Reading an antibody interface on a DUF2267 domain protein, one mutant at a time

Our target is a DUF2267 domain-containing protein from an unclassified Nitrospirota bacterium, and its sequence is: MKYDDFAQFVKERTRFRSDEDANRAISSVIELLGQRISSSQAVDIAAALPPEVRPYLMQRVQTPEAEPFALEKFLSAVGERTGVDRAAAGEQARAVLSVVGEWLPREELRDTLAQLPNEMRGFFEWMKKAA
The starting antibody, heavy chain then light chain, each numbered sequentially from its first residue, is: VH: EVQLVESGGGLIQPGGSLRLSCVVSGFTVGRAIMSWIRQAPGKGLEWVSVIIPDDFTLYADSVKGRFTISRDSSQNTLYLQMNSLRAEDTAVYYCARKRGGFDAWGQGTLVTVSS VL: DIQMTQSPSPLSASVGDRVTITCQASQDIKNFLNWYQQKPGKAPKLLIHDANKLQAGVPSRFSGSGSGTDFTFTISSLQPEDIATYYCQQNYDVPTTFGGGTKVEIK

This is the structural model for those sequences.
């Protein structure tokens, strides 16, 4: 399972100005996801994802779980890390998380969603194609 | 159809080394989350180690630095290399697949560490 | 590490009895709690995942409930083949940890 394929699927869902910006969105969204899930679930998700993004999730195993926060704080953090406004942060998060959702086993996706704000469910199940 | 078979257990002196094998059929070991779990005689279950695709690994603190989990995808086999063995490592060692919970287990192989 | 405390241990009951085993986590583990059955000389068998979801092929007399820190495993009508040790396991944090086990025996 290759990172280039993962990244390509993300880029098909929304436009980035460069591969560097796409990679930054991927790493930022995945790291923030790791902060909001348990360490056992971070291991399970990392197993489904390309090796290049695993370190961003596996930081969770070495750090305390962050306090739960709402979707709005999640998106603000994405925008802060990627240098974009809230609407663009939402598009980036949706693009990355929907690819994660496609690559996770069904039970792992369910366990992940159980730990996140309900309004984030649509992000993982979004099937939007880049136009 | 899913089958896991451990081997390589036995009697060994403290400080010794042993390598356990787990031959898998019915699924591809290289694409699975695989663990070793042990059970000391008359005691409960203790997680030992996990390996995930592309060989990322984690270990229980009690074995970190002494045990190494690995696999050979061409032979569909999981391994546990155990070094610097101690009396408290005496247990039946199970290999198991994790899909949420541990949903497939081998029959176990006994490791006895004794003078 | 998350400590898992099971009770009772051991437990004796008659065929047909309702058997209840409890498991307590040292911190909130949401619903990430599994139950295993282990018969003598055999590997554990996963019965219930995520607190209350039965594995395929598991008889309906087995059930689980609870969330947070307090969990219950129930056998509605004990059968002779249910003689085993039962373990809970938290699947919330690494390292995953198991309860001490509850040995169920027939009177």
């Amino acid at each position: 399972m290759k990172y280039d394929d993962f990244a390509q699927f993300v880029k098909e869902r929304t436009r980035f100005r460069s591969d560097e910006d796409a990679n930054r969105a991927i790493s930022s969204v995945i790291e923030l996801l790791g902060q909001r899930i348990s360490s056992s679930q971070a291991v399970d998700i990392a197993a489904a994802l390309p090796p290049e993004v695993r370190p961003y999730l596996m930081q969770r195993v070495q750090t305390p779980e962050a306090e739960p926060f709402a979707l709005e704080k999640f998106l603000s953090a994405v925008g802060e890390r990627t240098g974009v406004d809230r609407a663009a942060a939402g598009e980036q998060a949706r693009a990355v998380l929907s690819v994660v959702g496609e690559w996770l086993p069904r039970e792992e996706l369910r366990d992940t969603l159980a730990q996140l704000p309900n309004e984030m469910r649509g992000f993982f199940e979004w099937m939007k194609k880049a136009a | 159809e899913v089958q896991l078979v451990e081997s390589g257990g036995g009697l060994i002196q403290p400080g010794g080394s042993l390598r356990l094998s787990c031959v898998v059929s019915g699924f591809t070991v290289g694409r699975a989350i695989m663990s070793w779990i042990r059970q000391a005689p008359g005691k409960g279950l203790e997680w030992v180690s996990v390996i995930i695709p592309d060989d990322f690994t984690l270990y229980a603190d009690s074995v970190k630095g002494r045990f190494t989990i690995s696999r050979d995808s061409s032979q569909n086999t999981l391994y546990l290399q155990m070094n610097s063995l101690r009396a408290e490592d005496t247990a039946v060692y199970y290999c198991a697949r994790k899909r949420g919970g541990f949903d497939a287990w081998g029959q176990g192989t006994l490791v006895t560490v004794s003078s | 590490d998350i400590q898992m405390t099971q009770s009772p241990s051991p437990l004796s009951a008659s065929v047909g009895d309702r058997v209840t085993i409890t498991c307590q986590a040292s911190q909130d583990i949401k619903n990430f709690l599994n139950w295993y059955q282990q018969k003598p000389g055999k590997a554990p068998k996963l019965l219930i995942h995520d607190a209350n979801k039965l594995q395929a092929g598991v008889p309906s007399r087995f059930s689980g409930s609870g969330s947070g820190t307090d969990f219950t495993f129930t056998i509605s009508s004990l059968q002779p083949e249910d003689i085993a040790t039962y373990y809970c396991q938290q699947n919330y944090d690494v390292p995953t940890t198991f309860g001490g086990g509850t040995k169920v025996e027939i009177k």
Everything said here about structure and binding is inferred by computation; none of it has been observed in an experiment.

The first mutant carries three mutations: heavy-chain phenylalanine 56 to leucine, heavy-chain glycine 100 to arginine, and light-chain aspartate 93 to glutamate. In the starting sequence, Phe56, in the second heavy-chain loop (CDR-H2), packs against target Met58. Gly100, in CDR-H3, only grazes target Glu108. Asp93, in light-chain CDR-L3, hydrogen-bonds to target Ser39 and pairs with the positive charge of target Arg60. Predicted affinity is higher for the mutant, so all three mutations enter the parent sequence. Leu56 now touches target Arg54, Pro55 and Met58, while Arg100 forms salt bridges with target Glu107, Glu108 and Asp111. Glu93 makes only light contact with Ser39 and Ser40. A positive side chain facing three acidic ones is a likely contributor, but the mutations came together and none can take the credit alone.

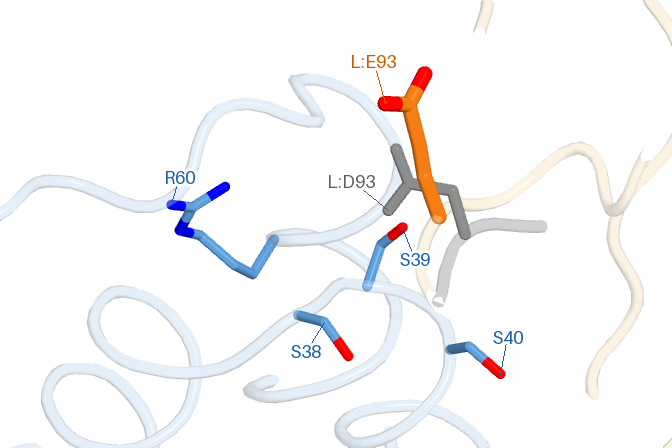
Light-chain aspartate 93 to glutamate, with the old side chain in gray, the new one in orange and target residues Ser38, Ser39, Ser40 and Arg60 in blue. Dashes in these pictures mark polar contacts in a single prediction; a bond that most other predictions lack is treated as absent in the text.

Next come heavy-chain isoleucine 52 to aspartate, heavy-chain arginine 100 to glycine, and light-chain tyrosine 92 to histidine. In the parent sequence, Ile52 of CDR-H2 sits against target Ala46, Ala47 and Met58. Arg100 holds the acidic group just described. Tyr92 of CDR-L3 packs on target Ser38 and uses its backbone to hydrogen-bond with Ser38 and Ser40. This mutant falls far behind in the prediction, and the parent sequence stands. The modelled complex is too uncertain for any new contacts to be read. Putting a charge where Ile52 met nonpolar side chains probably hurts, though the three changes cannot be separated.

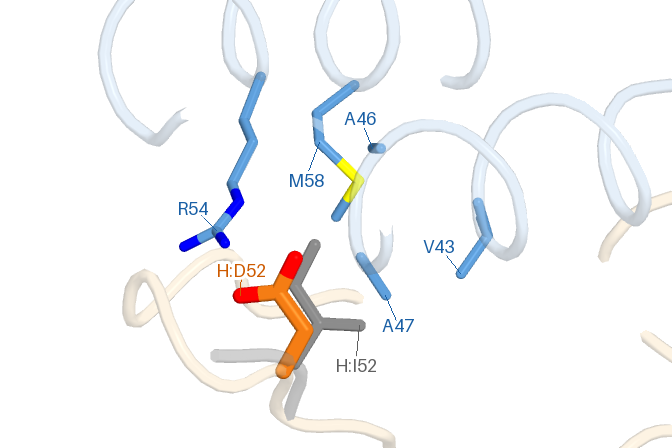
Heavy-chain isoleucine 52 to aspartate, laid onto the earlier pose, near target Val43, Ala46, Ala47, Arg54 and Met58.

The next mutant combines heavy-chain aspartate 54 to leucine, light-chain asparagine 91 to phenylalanine, and light-chain glutamate 93 back to aspartate. Asp54, in CDR-H2, packs on target Pro51. Asn91, in CDR-L3, hydrogen-bonds to target Ser40 through both its backbone and its side chain, and Glu93 lies lightly against Ser39 and Ser40. The combination is computed to be strongly unfavorable, so the parent sequence is kept. Again the model settles on no dependable arrangement. Phenylalanine cannot replace the side-chain hydrogen bond of Asn91, which may be part of the problem, but the mutations are not tested apart.

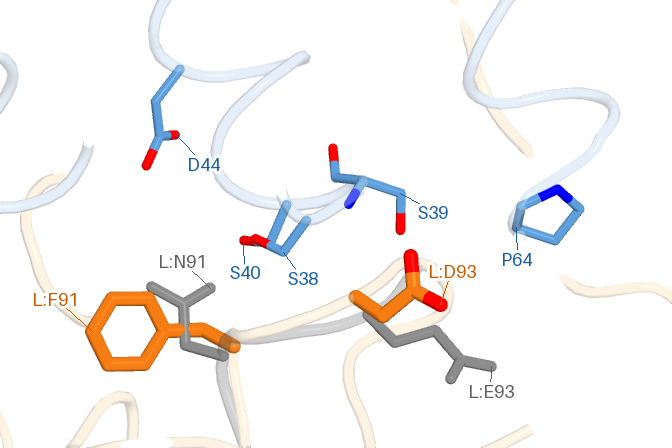
Light-chain glutamate 93 to aspartate and asparagine 91 to phenylalanine, laid onto the earlier pose, near target Ser38, Ser39, Ser40, Asp44 and Pro64.

Now a single mutation: heavy-chain lysine 98 to proline, in CDR-H3. Lys98 forms a salt bridge with target Asp44. Without it, predicted binding is greatly reduced, and the parent sequence is unchanged. The model offers no reliable placement for Pro98. The likely reason is charge: proline has none to offer Asp44.

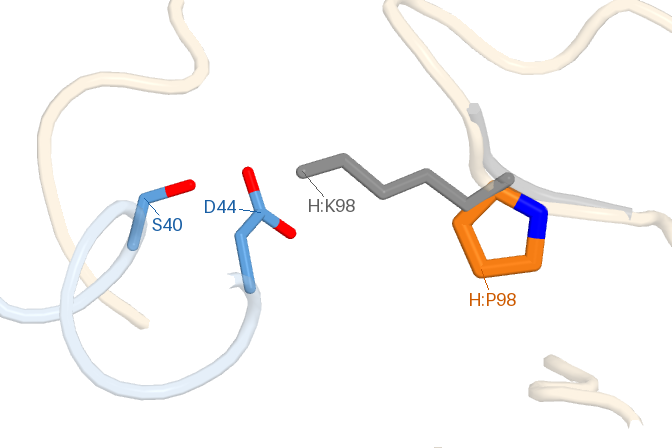
Heavy-chain lysine 98 to proline, laid onto the earlier pose, near target Ser40 and Asp44.

We move to the light chain, with phenylalanine 32 to isoleucine in CDR-L1. The Phe32 ring packs against target Asp111 and Gln115. The mutant comes out behind in the prediction, and Phe32 stays. Ile32 merely brushes Gln115, while neighboring light-chain Val94 picks up a contact with Ser40. The smaller side chain presumably covers less of the target here.

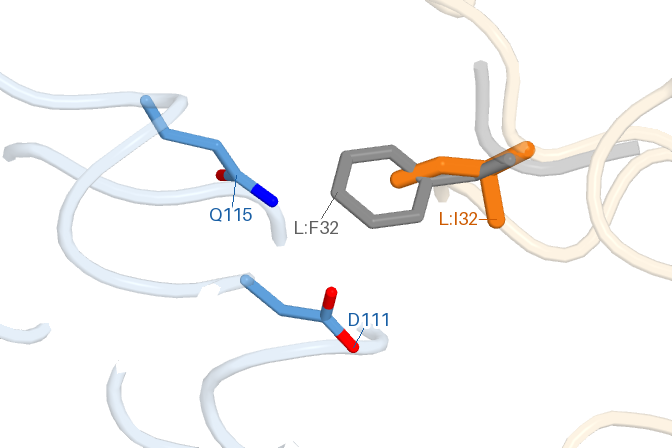
Light-chain phenylalanine 32 to isoleucine, near target Asp111 and Gln115.

The same position changes again, now as light-chain phenylalanine 32 to threonine, together with heavy-chain isoleucine 33 to histidine. Ile33, in CDR-H1, packs on target Ala47, and Phe32 makes the contacts we have just seen. Predicted affinity is lower, so neither mutation is kept. His33 turns up against Asp44 instead of Ala47, and Thr32 has no lasting contact at all. Ile52 also loses Ala46 and Met58. Less nonpolar contact is a reasonable explanation, with the blame shared between two changes.

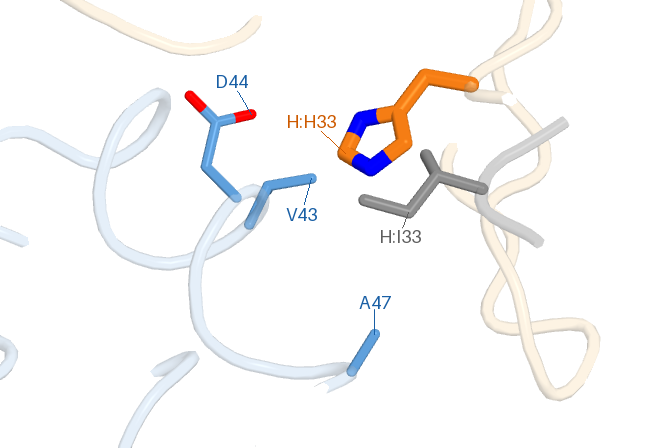
Heavy-chain isoleucine 33 to histidine, near target Val43, Asp44 and Ala47.

Here we have heavy-chain isoleucine 52 to asparagine and heavy-chain lysine 98 to arginine. Ile52 packs on target Ala46, Ala47 and Met58; Lys98 pairs with Asp44. The double mutant is predicted to bind far less well, and the parent sequence remains. No trustworthy new contacts emerge. Arginine keeps the positive charge, so the polar asparagine among nonpolar neighbors is the more obvious suspect, but this pair cannot prove it.

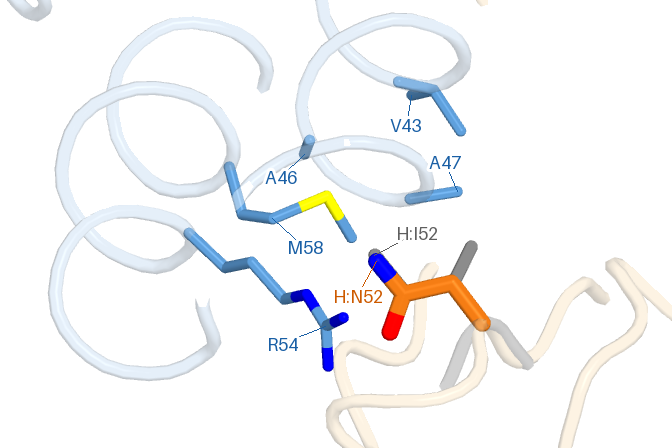
Heavy-chain isoleucine 52 to asparagine, laid onto the earlier pose, near target Val43, Ala46, Ala47, Arg54 and Met58.

Back to CDR-H3, with heavy-chain arginine 100 to tyrosine on its own. Arg100 packs on target Glu107 and forms salt bridges with Glu107, Glu108 and Asp111. Predicted binding is reduced, and arginine is retained. Tyr100 still packs on Glu107, but every one of those salt bridges is gone. An uncharged ring is probably a poor substitute for a positive charge among acids.

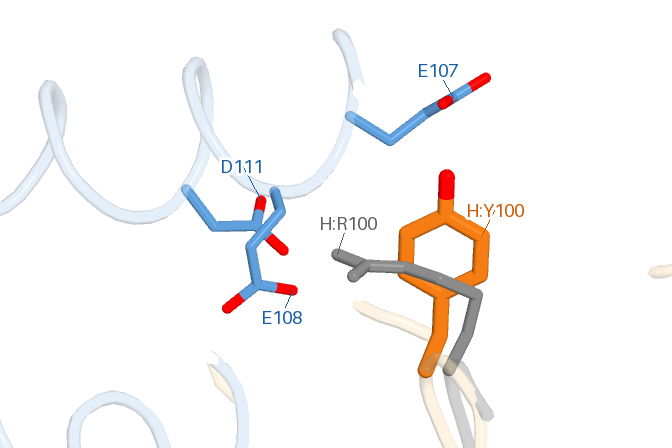
Heavy-chain arginine 100 to tyrosine, near target Glu107, Glu108 and Asp111.

Two light-chain mutations come next: phenylalanine 32 to lysine and asparagine 91 to aspartate. Phe32 packs on target Asp111 and Gln115, and Asn91 hydrogen-bonds to Ser40 through backbone and side chain. The mutant comes out ahead in the prediction, and both mutations join the parent sequence. Lys32 forms a salt bridge with Asp111. Asp91 keeps both hydrogen bonds to Ser40, though it now sits near the like charge of Asp44. The new charge pair at position 32 plausibly helps; what Asp91 adds is not isolated.

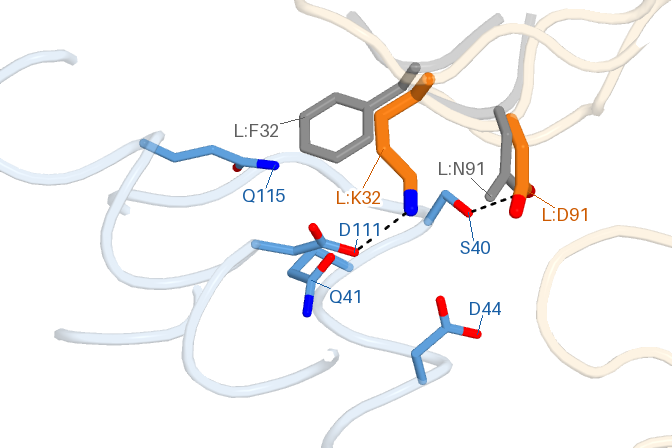
Light-chain asparagine 91 to aspartate and phenylalanine 32 to lysine, near target Ser40, Gln41, Asp44, Asp111 and Gln115.

The next mutation is heavy-chain glycine 101 to histidine, in CDR-H3. Gly101 has no steady contact with the target. The change is computed to be favorable, and His101 enters the parent sequence. Yet His101 does not settle against the target either. Nearby, Arg100 packs on Glu108 but gives up its salt bridge with that residue. The contacts do not explain the gain; an indirect effect on the loop is possible, no more.

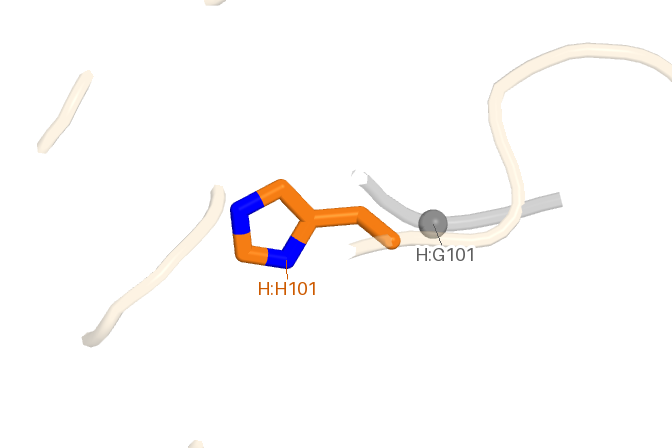
Heavy-chain glycine 101 to histidine, with no target residue close enough to be drawn.

Now heavy-chain proline 53 to glutamine is paired with light-chain lysine 32 to asparagine. Pro53, in CDR-H2, packs on target Ala47, and its backbone hydrogen-bonds to Arg54. Lys32 holds its salt bridge with Asp111. Predicted affinity is much lower, and the parent sequence stands. Gln53 hydrogen-bonds to Arg54 but no longer packs on Ala47, and Asn32 finds no steady partner. The lost charge pair and the lost nonpolar contact could both matter.

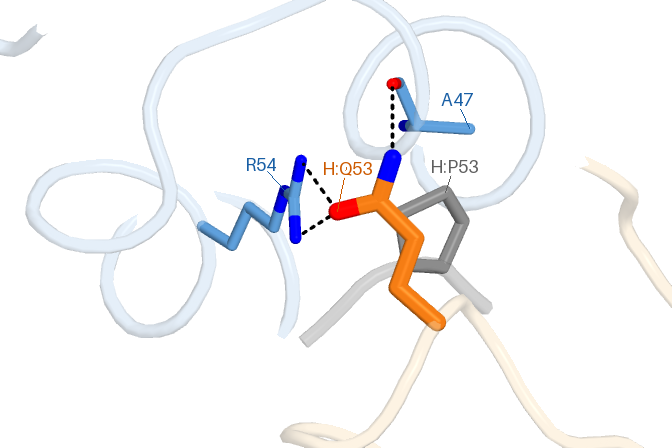
Heavy-chain proline 53 to glutamine, near target Ala47 and Arg54.

Light-chain lysine 32 to tyrosine follows, by itself. Lys32 is the salt-bridge partner of target Asp111. The tyrosine mutant is predicted to be the weaker binder, so lysine stays. Tyr32 is far from idle: its side chain hydrogen-bonds to the backbone of Asp111 and to Gln115, and it packs on Gln115. Those contacts apparently do not make up for the missing positive charge.

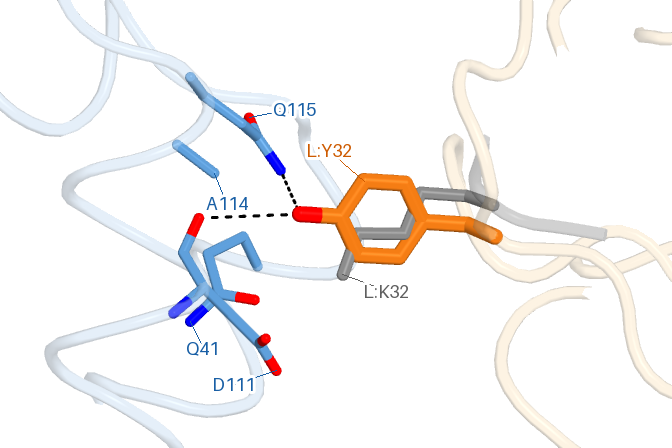
Light-chain lysine 32 to tyrosine, near target Gln41, Asp111, Ala114 and Gln115.

In CDR-L3, light-chain glutamate 93 becomes glutamine. In the current parent sequence, Glu93 packs on target Ser38, hydrogen-bonds to Ser39 and forms a salt bridge with Arg60. Predicted binding is essentially unchanged, and the mutation is not carried forward. Gln93 only skims Ser39, Ser40 and Glu65, while Val94 gains contact with Ser40. Losing the negative charge costs little in the model, and the contacts do not say why.

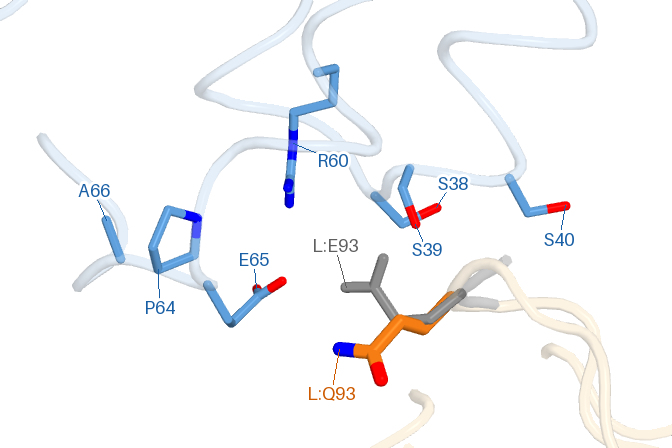
Light-chain glutamate 93 to glutamine, near target Ser38, Ser39, Ser40, Arg60, Pro64, Glu65 and Ala66.

This mutant has three mutations: heavy-chain arginine 100 to glycine, light-chain aspartate 91 to asparagine, and light-chain glutamate 93 to aspartate. Arg100 packs on target Glu107 and Glu108 and pairs with Asp111. Asp91 hydrogen-bonds to Ser40, and Glu93 engages Ser38, Ser39 and Arg60. The prediction places it far behind, and the parent sequence is kept. Asn91 retains the Ser40 hydrogen bonds, and Asp93 retains those to Ser39 and the salt bridge with Arg60. Gly100, by contrast, barely reaches Asp44. The lost arginine is thus the likeliest cause, though not an isolated one.

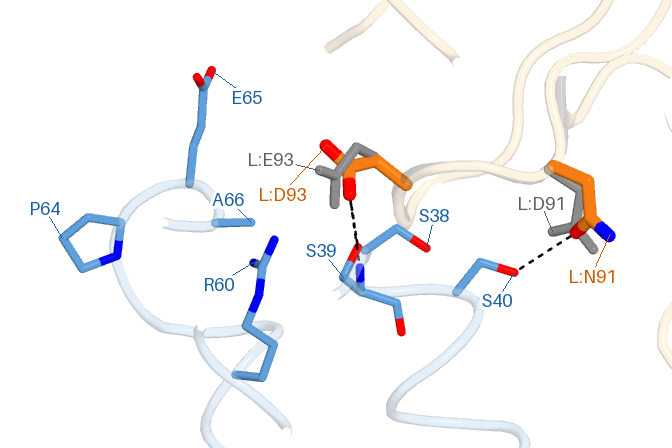
Light-chain glutamate 93 to aspartate and aspartate 91 to asparagine, near target Ser38, Ser39, Ser40, Arg60, Pro64, Glu65 and Ala66.

Heavy-chain leucine 58 to tyrosine comes next, at the far end of CDR-H2. Leu58 packs on target Met58 and Val61. Despite the larger side chain, predicted affinity is lower, and leucine stays. Tyr58 keeps both contacts and adds Gln62, so the contact picture does not account for the drop.

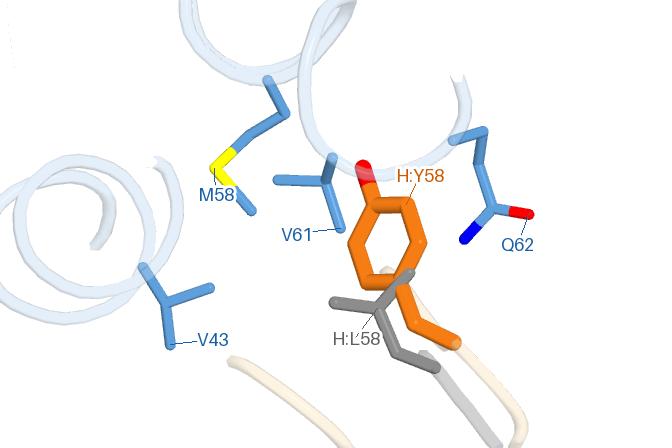
Heavy-chain leucine 58 to tyrosine, near target Val43, Met58, Val61 and Gln62.

Position 53 returns with heavy-chain proline 53 to arginine. Pro53 packs on target Ala47 and hydrogen-bonds to Arg54 through its backbone. The mutation is computed to be unfavorable, and proline remains. Arg53 packs on Ala47 and Arg54 and hydrogen-bonds to the backbone of Ala47, but it also lies close to Arg54. Two positive charges side by side probably repel.

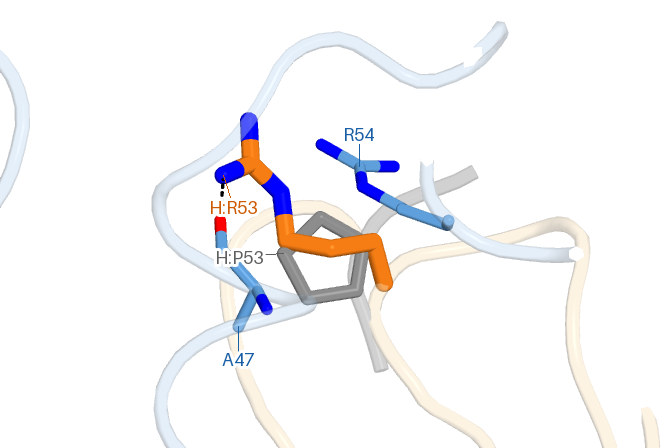
Heavy-chain proline 53 to arginine, near target Ala47 and Arg54.

Finally, heavy-chain leucine 58 to arginine is joined by heavy-chain arginine 100 to tryptophan. Leu58 packs on target Met58 and Val61; Arg100 packs on Glu107 and Glu108 and pairs with Asp111. Predicted binding is sharply reduced, and neither mutation is kept. Arg58 holds Leu58's contacts and adds Gln62 and a hydrogen bond to the backbone of Met58. Trp100 packs on Asp44 and Glu108 and hydrogen-bonds to Glu108, but has no salt bridge. Losing the positive charge at 100 is a plausible cause, with the share due to position 58 unknown.

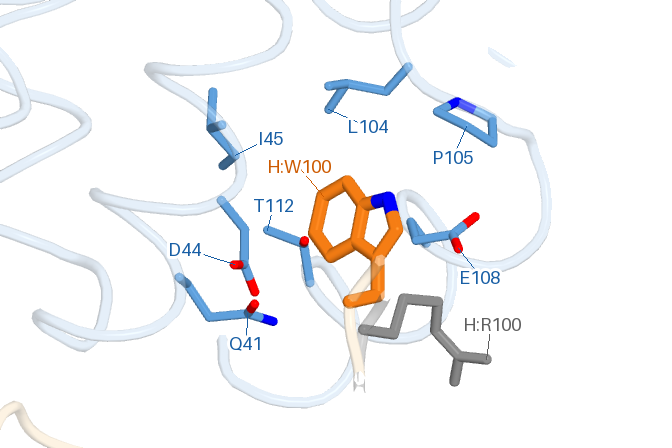
Heavy-chain arginine 100 to tryptophan, near target Gln41, Asp44, Ile45, Leu104, Pro105, Glu108 and Thr112.

The best design overall is therefore the parent sequence as it stood after glycine 101 to histidine. It carries heavy-chain Leu56, Arg100 and His101 and light-chain Lys32, Asp91 and Glu93, and it is predicted to bind far better than the starting antibody. Its sequence is: VH: EVQLVESGGGLIQPGGSLRLSCVVSGFTVGRAIMSWIRQAPGKGLEWVSVIIPDDLTLYADSVKGRFTISRDSSQNTLYLQMNSLRAEDTAVYYCARKRRHFDAWGQGTLVTVSS VL: DIQMTQSPSPLSASVGDRVTITCQASQDIKNKLNWYQQKPGKAPKLLIHDANKLQAGVPSRFSGSGSGTDFTFTISSLQPEDIATYYCQQDYEVPTTFGGGTKVEIK

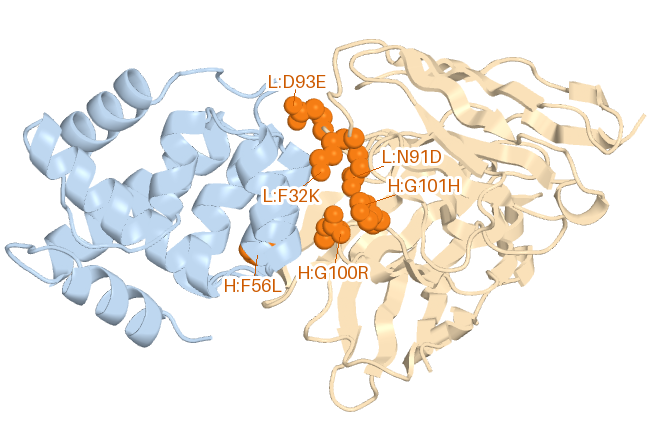
The whole final complex, with the target in pale blue, the antibody in pale orange and the side chains that differ from the start as orange spheres.

So what does this target want from a binder? First, the predictions favor positive charge facing its acidic residues. Heavy-chain Arg100 answers Glu107, Glu108 and Asp111; tyrosine alone there is predicted to be worse, and glycine and tryptophan fare badly in combinations. Light-chain Lys32 answers Asp111, and tyrosine is no match for it in the model. Heavy-chain Lys98 answers Asp44, and proline there is computed to be very costly; arginine was tried only alongside another change, so it remains open.

Second, they favor compact, nonpolar side chains from CDR-H2 against target Ala46, Ala47, Met58 and Val61. Keep Ile52, since both polar replacements appear in mutants that fall far behind, though never alone. Keep Leu58 over tyrosine, and Pro53 over arginine, which brings a like charge to target Arg54. Leu56 fits this patch too, but it was never tested by itself.

Third, CDR-L3 should keep its hydrogen bonds to target Ser38, Ser39 and Ser40. Asparagine or aspartate at 91 can both reach Ser40, while bulky phenylalanine appears only in a failing combination. Position 93 looks tolerant, as glutamine does about as well as glutamate in the prediction. Histidine at heavy-chain 101 is favored for reasons the contacts do not reveal. Above all, the predictions advise against removing the positive charges that face the acids, and against placing polar or charged groups where Ile52 sits.